The starting design is a helical minibinder of 66 residues, set against a stretch of surface loops on a bacterial arsenate reductase.

Target: MNKKKVAFICVHNSCRSQIAEALGKHLASDIFESYSAGTETKSQINQDAVRIMKEIYGIDMEANGQYSKLIADIPDVDIAISMGCNVGCPFIGRAFDDNWGLDDPTGKSDDDFKTVIQRIEENIIELKKRLSENK

Starting design: GEKSAMELLMDLIEAVEGASSKEGIRLYARFMAELKRRGYSPEALFMFYEMLQAALAEIQEERRRR

Predicted complex (target, then binder):
Amino acid sequence: MNKKKVAFICVHNSCRSQIAEALGKHLASDIFESYSAGTETKSQINQDAVRIMKEIYGIDMEANGQYSKLIADIPDVDIAISMGCNVGCPFIGRAFDDNWGLDDPTGKSDDDFKTVIQRIEENIIELKKRLSENK
Amino acid sequence: GEKSAMELLMDLIEAVEGASSKEGIRLYARFMAELKRRGYSPEALFMFYEMLQAALAEIQEERRRR
Repeated sequence: MNKKKVAFICVHNSCRSQIAEALGKHLASDIFESYSAGTETKSQINQDAVRIMKEIYGIDMEANGQYSKLIADIPDVDIAISMGCNVGCPFIGRAFDDNWGLDDPTGKSDDDFKTVIQRIEENIIELKKRLSENK
Repeated sequence: GEKSAMELLMDLIEAVEGASSKEGIRLYARFMAELKRRGYSPEALFMFYEMLQAALAEIQEERRRR
């Protein structure tokens, strides 16, 4: 059976979408493949996100090979999910299949990061459940 | 004559439907640049973005009908 491929998208692919890729790989790799990308790139993924993901999950996103990349740098996917935006919204050449409407924690407190990470975890679990039932 | 913003949006929806992701992204950028040149506010640009997403989502959903 071919697993569904899921892409998590934000503008810079530096924070929310990287966290989603990491959590998708950690929690749901038996059900779907996880990718992330942006419409722009950064030289580094968000370092607060890197630190907090290590603290909460023991996940080292950088050691796992994650980096900020463009839509063209990932394979064609079955499901494209927006992390959310209000201004400068990404367009990836197609409609998103879902919008998680997440606040951008960049430059904010650790508690703001933890809130966003928890919301991503919840959404990954729900996505895994839905895709398991639709096989 | 000069096309309305809605006519440009309808043209964009049709063009993106048949385009690669890279070409669709380029066409979108040109559409948004043109609306900015016409003086549309950020709020109006977001409205057109949402209309584009909704139209493409409907097309994609019809193709995936179960």

All three binder helices meet around the target's Phe91, surrounding its ring with Val16, Tyr28, Leu52 and Leu56, while binder Ile25 rests on target Ile92. Helix 3 supplies the rest. Its Phe46 and Tyr49 lie over target Cys89, its Tyr49, Gln53 and Gln60 hydrogen-bond to the target backbone, and its Arg64 pairs with target Asp97. Every structure here is modelled, and every verdict on binding is a prediction from the modelled interface, not a measurement.

Step 1 makes G24I, and the modelled interaction gets weaker. Gly24, on helix 2, only grazes target Phe91, whereas isoleucine reaches both Phe91 and Gly93, as binder Ile25 now does too. However, binder Val16 loses target Phe91 and binder Phe46 loses target Asn86, so the added bulk may unseat existing contacts.

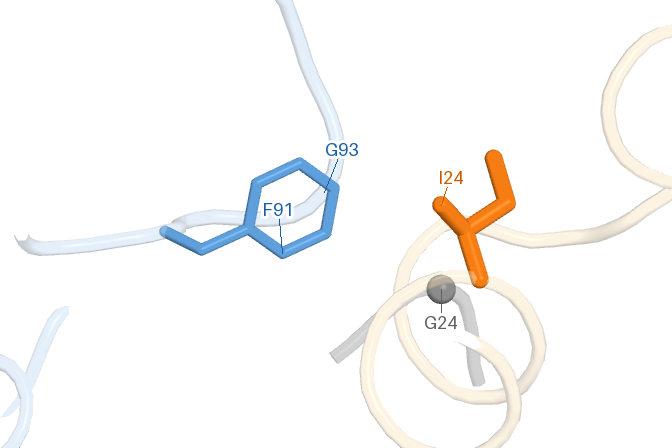
G24I beside target Phe91 and Gly93, with the old side chain in gray, the new one in orange and target residues in blue. Here and below, any dashes link polar atoms that lie close in one sampled model; the discussion ignores those that don't recur across predictions.

Step 2 combines V16N and L56Y, which is computed to be strongly unfavorable. Both original side chains touch target Phe91, and the variant has no reliable placement. A polar amide may suit the ring poorly, or tyrosine may crowd it, but the effects cannot be separated.

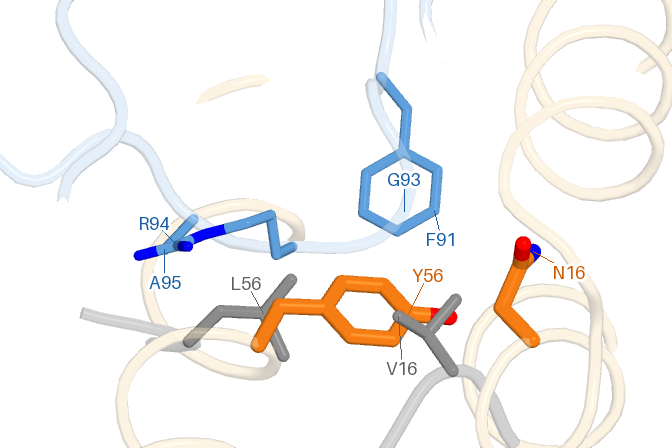
V16N and L56Y near target Phe91, Gly93, Arg94 and Ala95.

In step 3, V16I and I25V together weaken the modelled interaction. Binder position 16 still meets target Phe91 and position 25 still meets target Ile92, although binder Phe46 slips off target Asn86. One side chain gains a carbon as the other loses one, and the contacts do not show which matters.

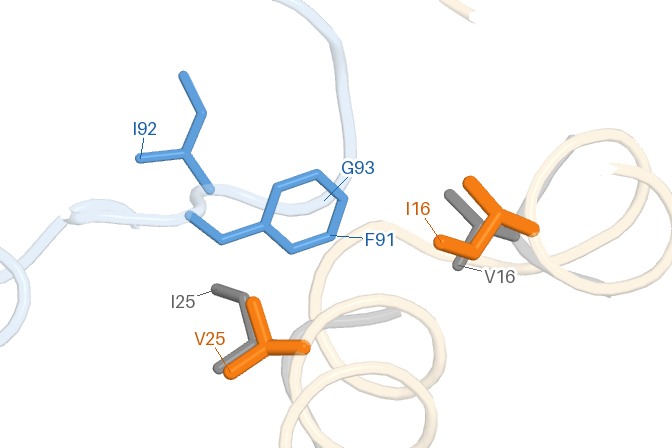
V16I and I25V with target Phe91, Ile92 and Gly93.

Step 4 tries Y28F with L52F, and the modelled interaction gets much weaker. Tyr28 and Leu52 both border target Phe91, and after the changes no dependable arrangement emerges. The missing hydroxyl at 28 or the larger ring at 52 could be responsible.

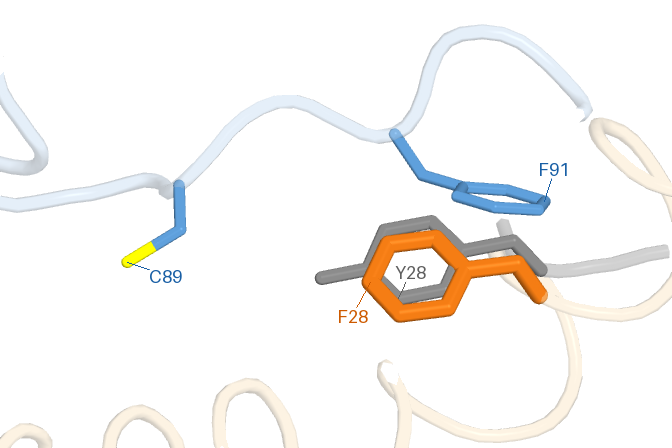
Y28F next to target Cys89 and Phe91.

Step 5, L52A with Q60E, is computed to be very unfavorable and leaves the binder's position uncertain. Alanine removes most of a side chain that touches target Phe91. Glutamate lacks the hydrogen-bond donor that Gln60 can offer the backbone of target Ala95, and brings negative charge near target Asp97. Either could hurt.

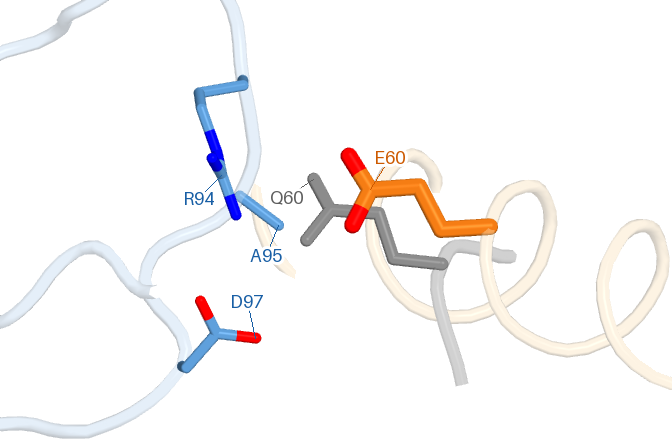
Q60E near target Arg94, Ala95 and Asp97.

Step 6 makes V16I alone, and the modelled interaction gets stronger. This helix 1 position touches target Phe91 before and after, so the extra carbon probably fills the space beside the ring more fully. That points to I25V as the liability in step 3. The working design now carries V16I.

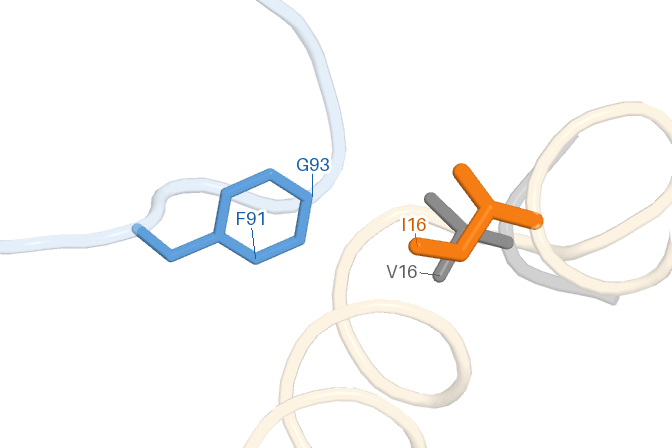
V16I beside target Phe91 and Gly93.

With Y28V and Y49M in step 7, the modelled interaction weakens. Both new side chains touch target Phe91, but position 49 gives up target Cys89 and its hydrogen bond to the Pro90 backbone. The binder shifts, bringing its Ser20, Ser21 and Lys22 to target Asp76, Ile92 and Ala72, respectively, while its Phe46 and Leu52 lose their contacts. The new contacts apparently fail to repay what helix 3 loses.

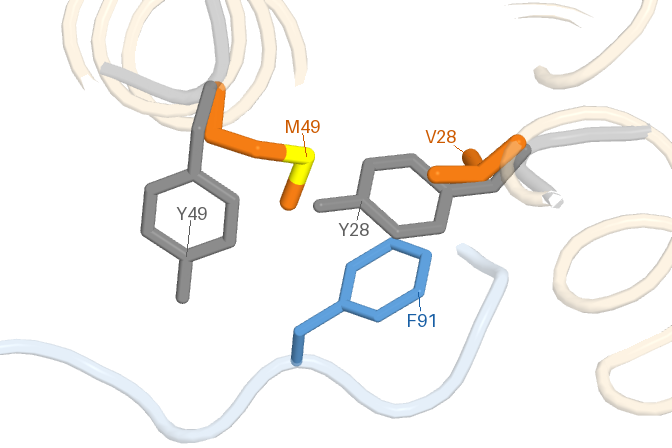
Y28V and Y49M around target Phe91, with the old binder laid onto the new pose.

Step 8 pairs S21K with I25V and is computed to be unfavorable. Ser21 only brushes target Ile92 and Gly93, while lysine forms a salt bridge with target Asp76. Val25 keeps target Ile92, but binder Phe46 loses target Asn86, as in step 3. The shared I25V is the likelier cause, and lysine's own effect is unresolved.

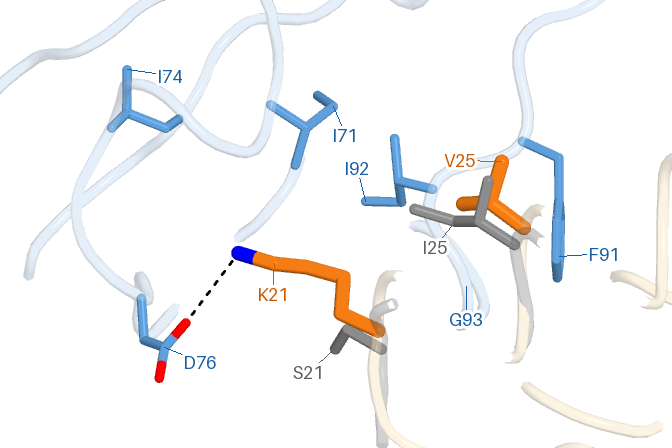
S21K and I25V with target Asp76, Phe91, Ile92 and Gly93.

Step 9 introduces Y28M and L56I, and the modelled interaction becomes far weaker. Both positions flank target Phe91 in the working design, and the variant cannot be placed with confidence. Losing the aromatic ring at 28, or moving the branch at 56 toward the backbone, may spoil the fit even though both replacements are hydrophobic.

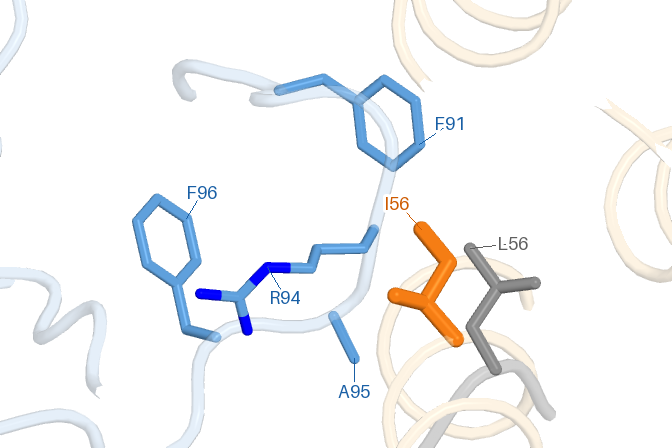
L56I near target Phe91, Arg94, Ala95 and Phe96, with the variant laid onto the earlier pose.

In step 10, L52Y and R64Q are computed to be strongly unfavorable, with no trustworthy model of the complex. Tyrosine may be too large for the place Leu52 occupies against target Phe91, and neutral glutamine cannot reproduce the salt bridge from Arg64 to target Asp97.

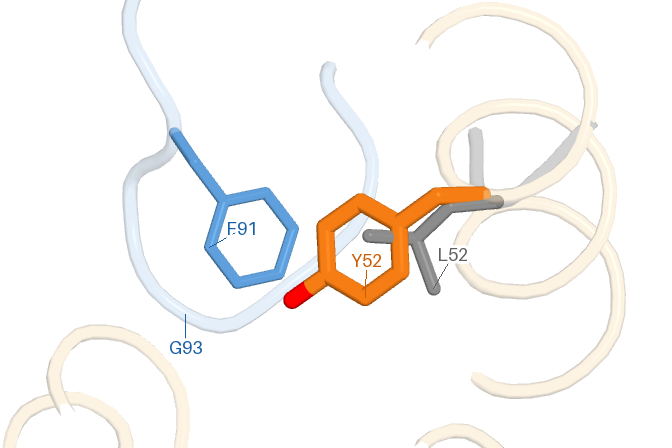
L52Y beside target Phe91 and Gly93, with the variant laid onto the earlier pose.

Step 11 is the single change Q60F, which makes the modelled interaction much weaker. Gln60 lies against target Ala95 and hydrogen-bonds to its backbone, and the variant finds no well-defined position. Phenylalanine cannot make that bond, which suggests that this stretch of backbone needs a polar partner.

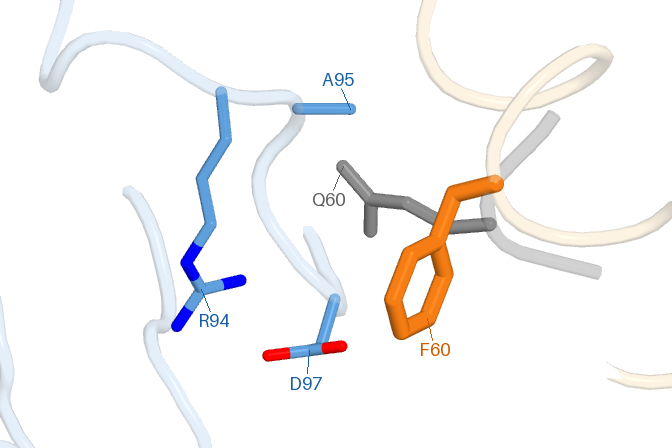
Q60F with target Arg94, Ala95 and Asp97.

Step 12 brings S21R and Y49W, and the modelled interaction strengthens. Arginine extends well beyond serine, forming a salt bridge with target Asp76, leaning on Ile71 and hydrogen-bonding to the backbones of Ile71 and Ile74. Tryptophan keeps tyrosine's contact with target Cys89 and its bond to the Pro90 backbone, while its larger ring also reaches target Phe96. Binder Arg64 comes close to the like-charged target Arg94. Either change could account for the gain, and both enter the working design.

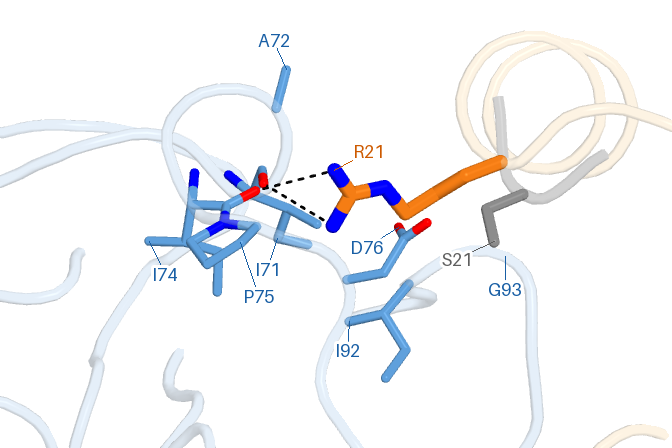
S21R among target Ile71, Ile74, Asp76, Ile92 and Gly93.

Step 13, E17A with F46H, is computed to be favorable. Phe46 lies against target Asn86 and Cys89, whereas histidine leaves Cys89, stays on Asn86 and hydrogen-bonds to its backbone. Binder position 17 has no lasting target contact in either form, and binder Arg21 loses its bond to target Ile71. The histidine bond is a plausible explanation, but alanine could also help by stabilizing helix 1. Both changes are carried forward.

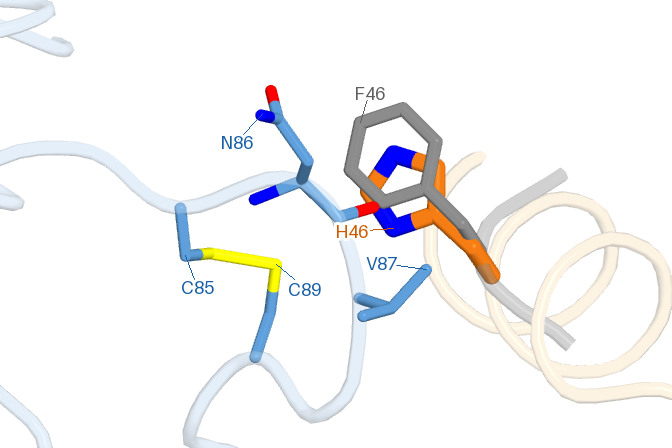
F46H beside target Cys85, Asn86, Val87 and Cys89.

In step 14, W49V and Q53A weaken the modelled interaction greatly, leaving no reliable placement. Trp49 and Gln53 bond to the backbones of target Pro90 and Phe96, respectively, and between them cover target Cys89, Ala95 and Phe96. The small nonpolar replacements can make neither bond and probably leave much of that surface uncovered.

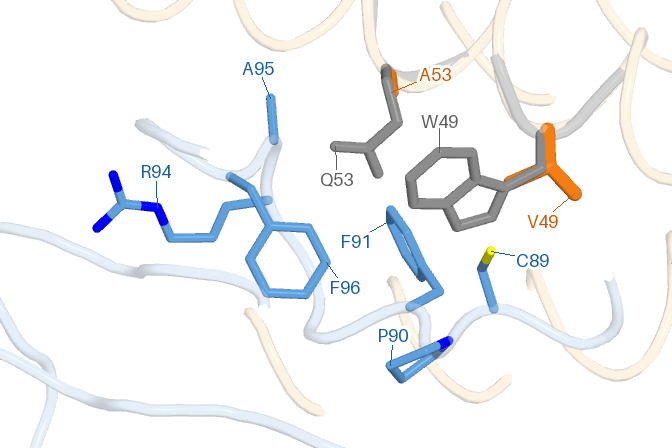
W49V and Q53A near target Cys89, Pro90, Ala95 and Phe96, with the variant laid onto the earlier pose.

Step 15 applies Q60F to the current working design, and it is computed to be very unfavorable. Phenylalanine settles against target Arg94, but glutamine's contact and backbone bond with target Ala95 disappear, and binder Gln53 also comes off Ala95. With the same outcome in two backgrounds, the amide at 60 looks important.

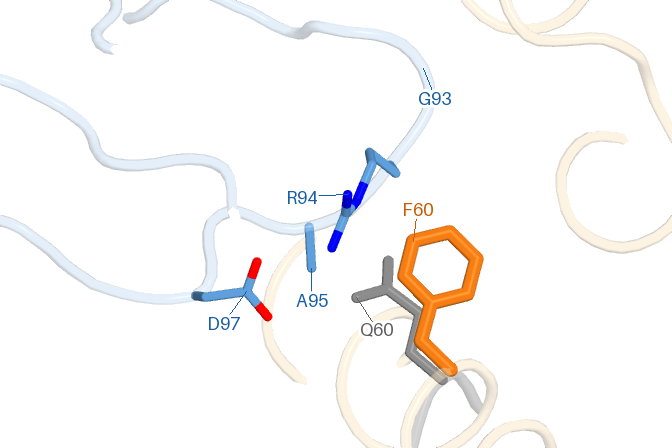
Q60F with target Gly93, Arg94, Ala95 and Asp97.

Step 16 combines Y28L and H46F, and the modelled interaction gets much weaker. The binder's position is unresolved. Phenylalanine cannot keep histidine's bond to target Asn86, but earlier designs sit on the target with Phe46. Suspicion therefore leans toward losing the Tyr28 ring beside target Phe91, though that change is not isolated.

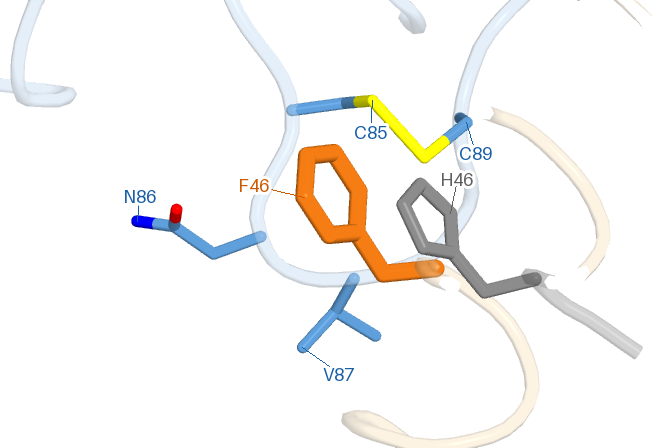
H46F near target Cys85, Asn86, Val87 and Cys89.

H46K and L56V make up step 17, which is computed to be strongly unfavorable. Lysine touches target Cys89 in place of Asn86, while valine retains leucine's partners, target Phe91, Arg94 and Ala95. Elsewhere, binder Arg21 loses its bond to target Ile74, Gln53 leaves target Ala95 and Arg64 parts from target Asp97. New contacts, including a bond from binder Tyr28 to the target's Cys89 backbone, apparently do not offset these scattered losses.

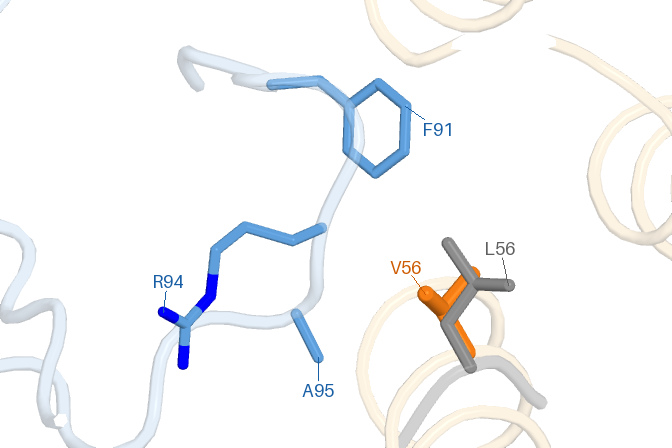
L56V against target Phe91, Arg94 and Ala95.

Step 18 makes R21D, and the modelled interaction is essentially unchanged. Arginine's contacts with target Ile71, Ile74 and Asp76 give way to a contact with Gly93 and a salt bridge with Arg94. The close approach between binder Arg64 and target Arg94 also disappears. With an acid and a base within reach, position 21 seems able to use either charge. The working design keeps Arg21.

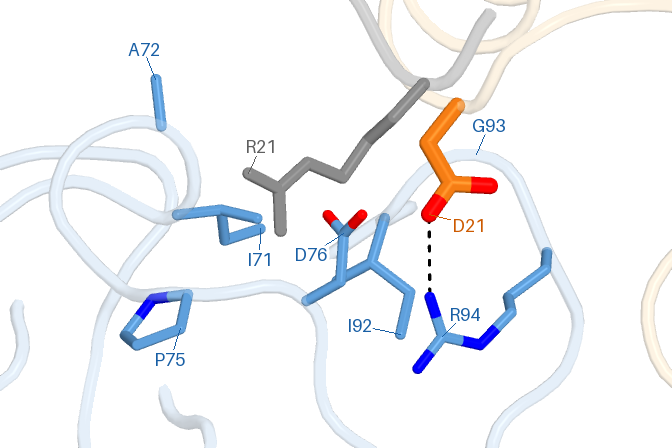
R21D among target Ile71, Asp76, Gly93 and Arg94.

With R21L in step 19, the modelled interaction gets weaker. Leucine rests on target Gly93 and Arg94, but gives up the bond to Ile74 and the salt bridge with Asp76. Set beside the aspartate result, this suggests that a charge pair is worth more here than nonpolar contact. Arg21 stays.

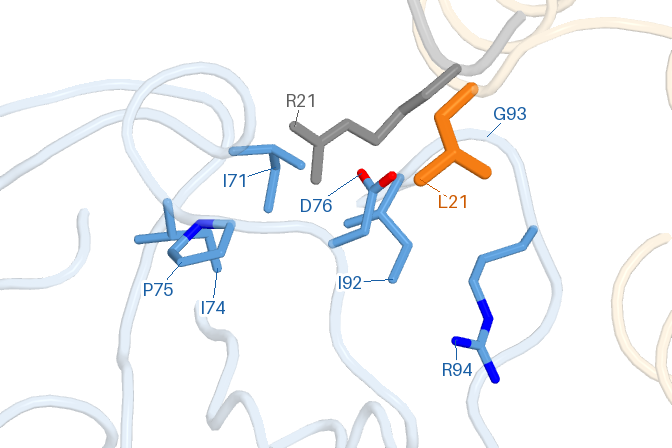
R21L among target Ile74, Asp76, Gly93 and Arg94.

The best design overall is the working design from step 13, carrying V16I, E17A, S21R, F46H and Y49W. Its modelled interaction is far stronger than that of the starting design, and its interface, which also has binder Pro42 against target Val87, is predicted with confidence.

Final design: GEKSAMELLMDLIEAIAGASRKEGIRLYARFMAELKRRGYSPEALHMFWEMLQAALAEIQEERRRR

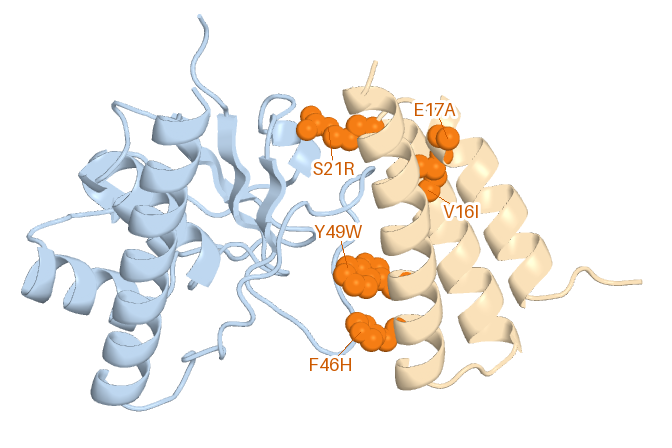
The final complex, with the target in pale blue, the binder in pale orange and side chains that differ from the start as orange spheres.

Against this target, the predictions favor a closely fitted hydrophobic pocket for its Phe91, built from binder Ile16, Tyr28, Leu52 and Leu56, with Ile25 covering target Ile92. Isoleucine is preferred to valine at 16 and probably at 25, while glycine is preferred to isoleucine at 24. Every variant altering 28, 52 or 56 is computed to be unfavorable, though each also carries a second change.

Along helix 3, the predictions favor side chains that can hydrogen-bond to the target's loop backbone: His46 to Asn86, Trp49 to Pro90, Gln53 to Phe96 and Gln60 to Ala95, with the clearest evidence for Gln60. At the edges, binder Arg64 pairs with target Asp97, and position 21 fares about equally with arginine toward target Asp76 or aspartate toward target Arg94. They argue against crowding, hollowing out or adding polarity to the Phe91 pocket, and against trading backbone hydrogen bonds or the salt bridge at 21 for purely hydrophobic contact.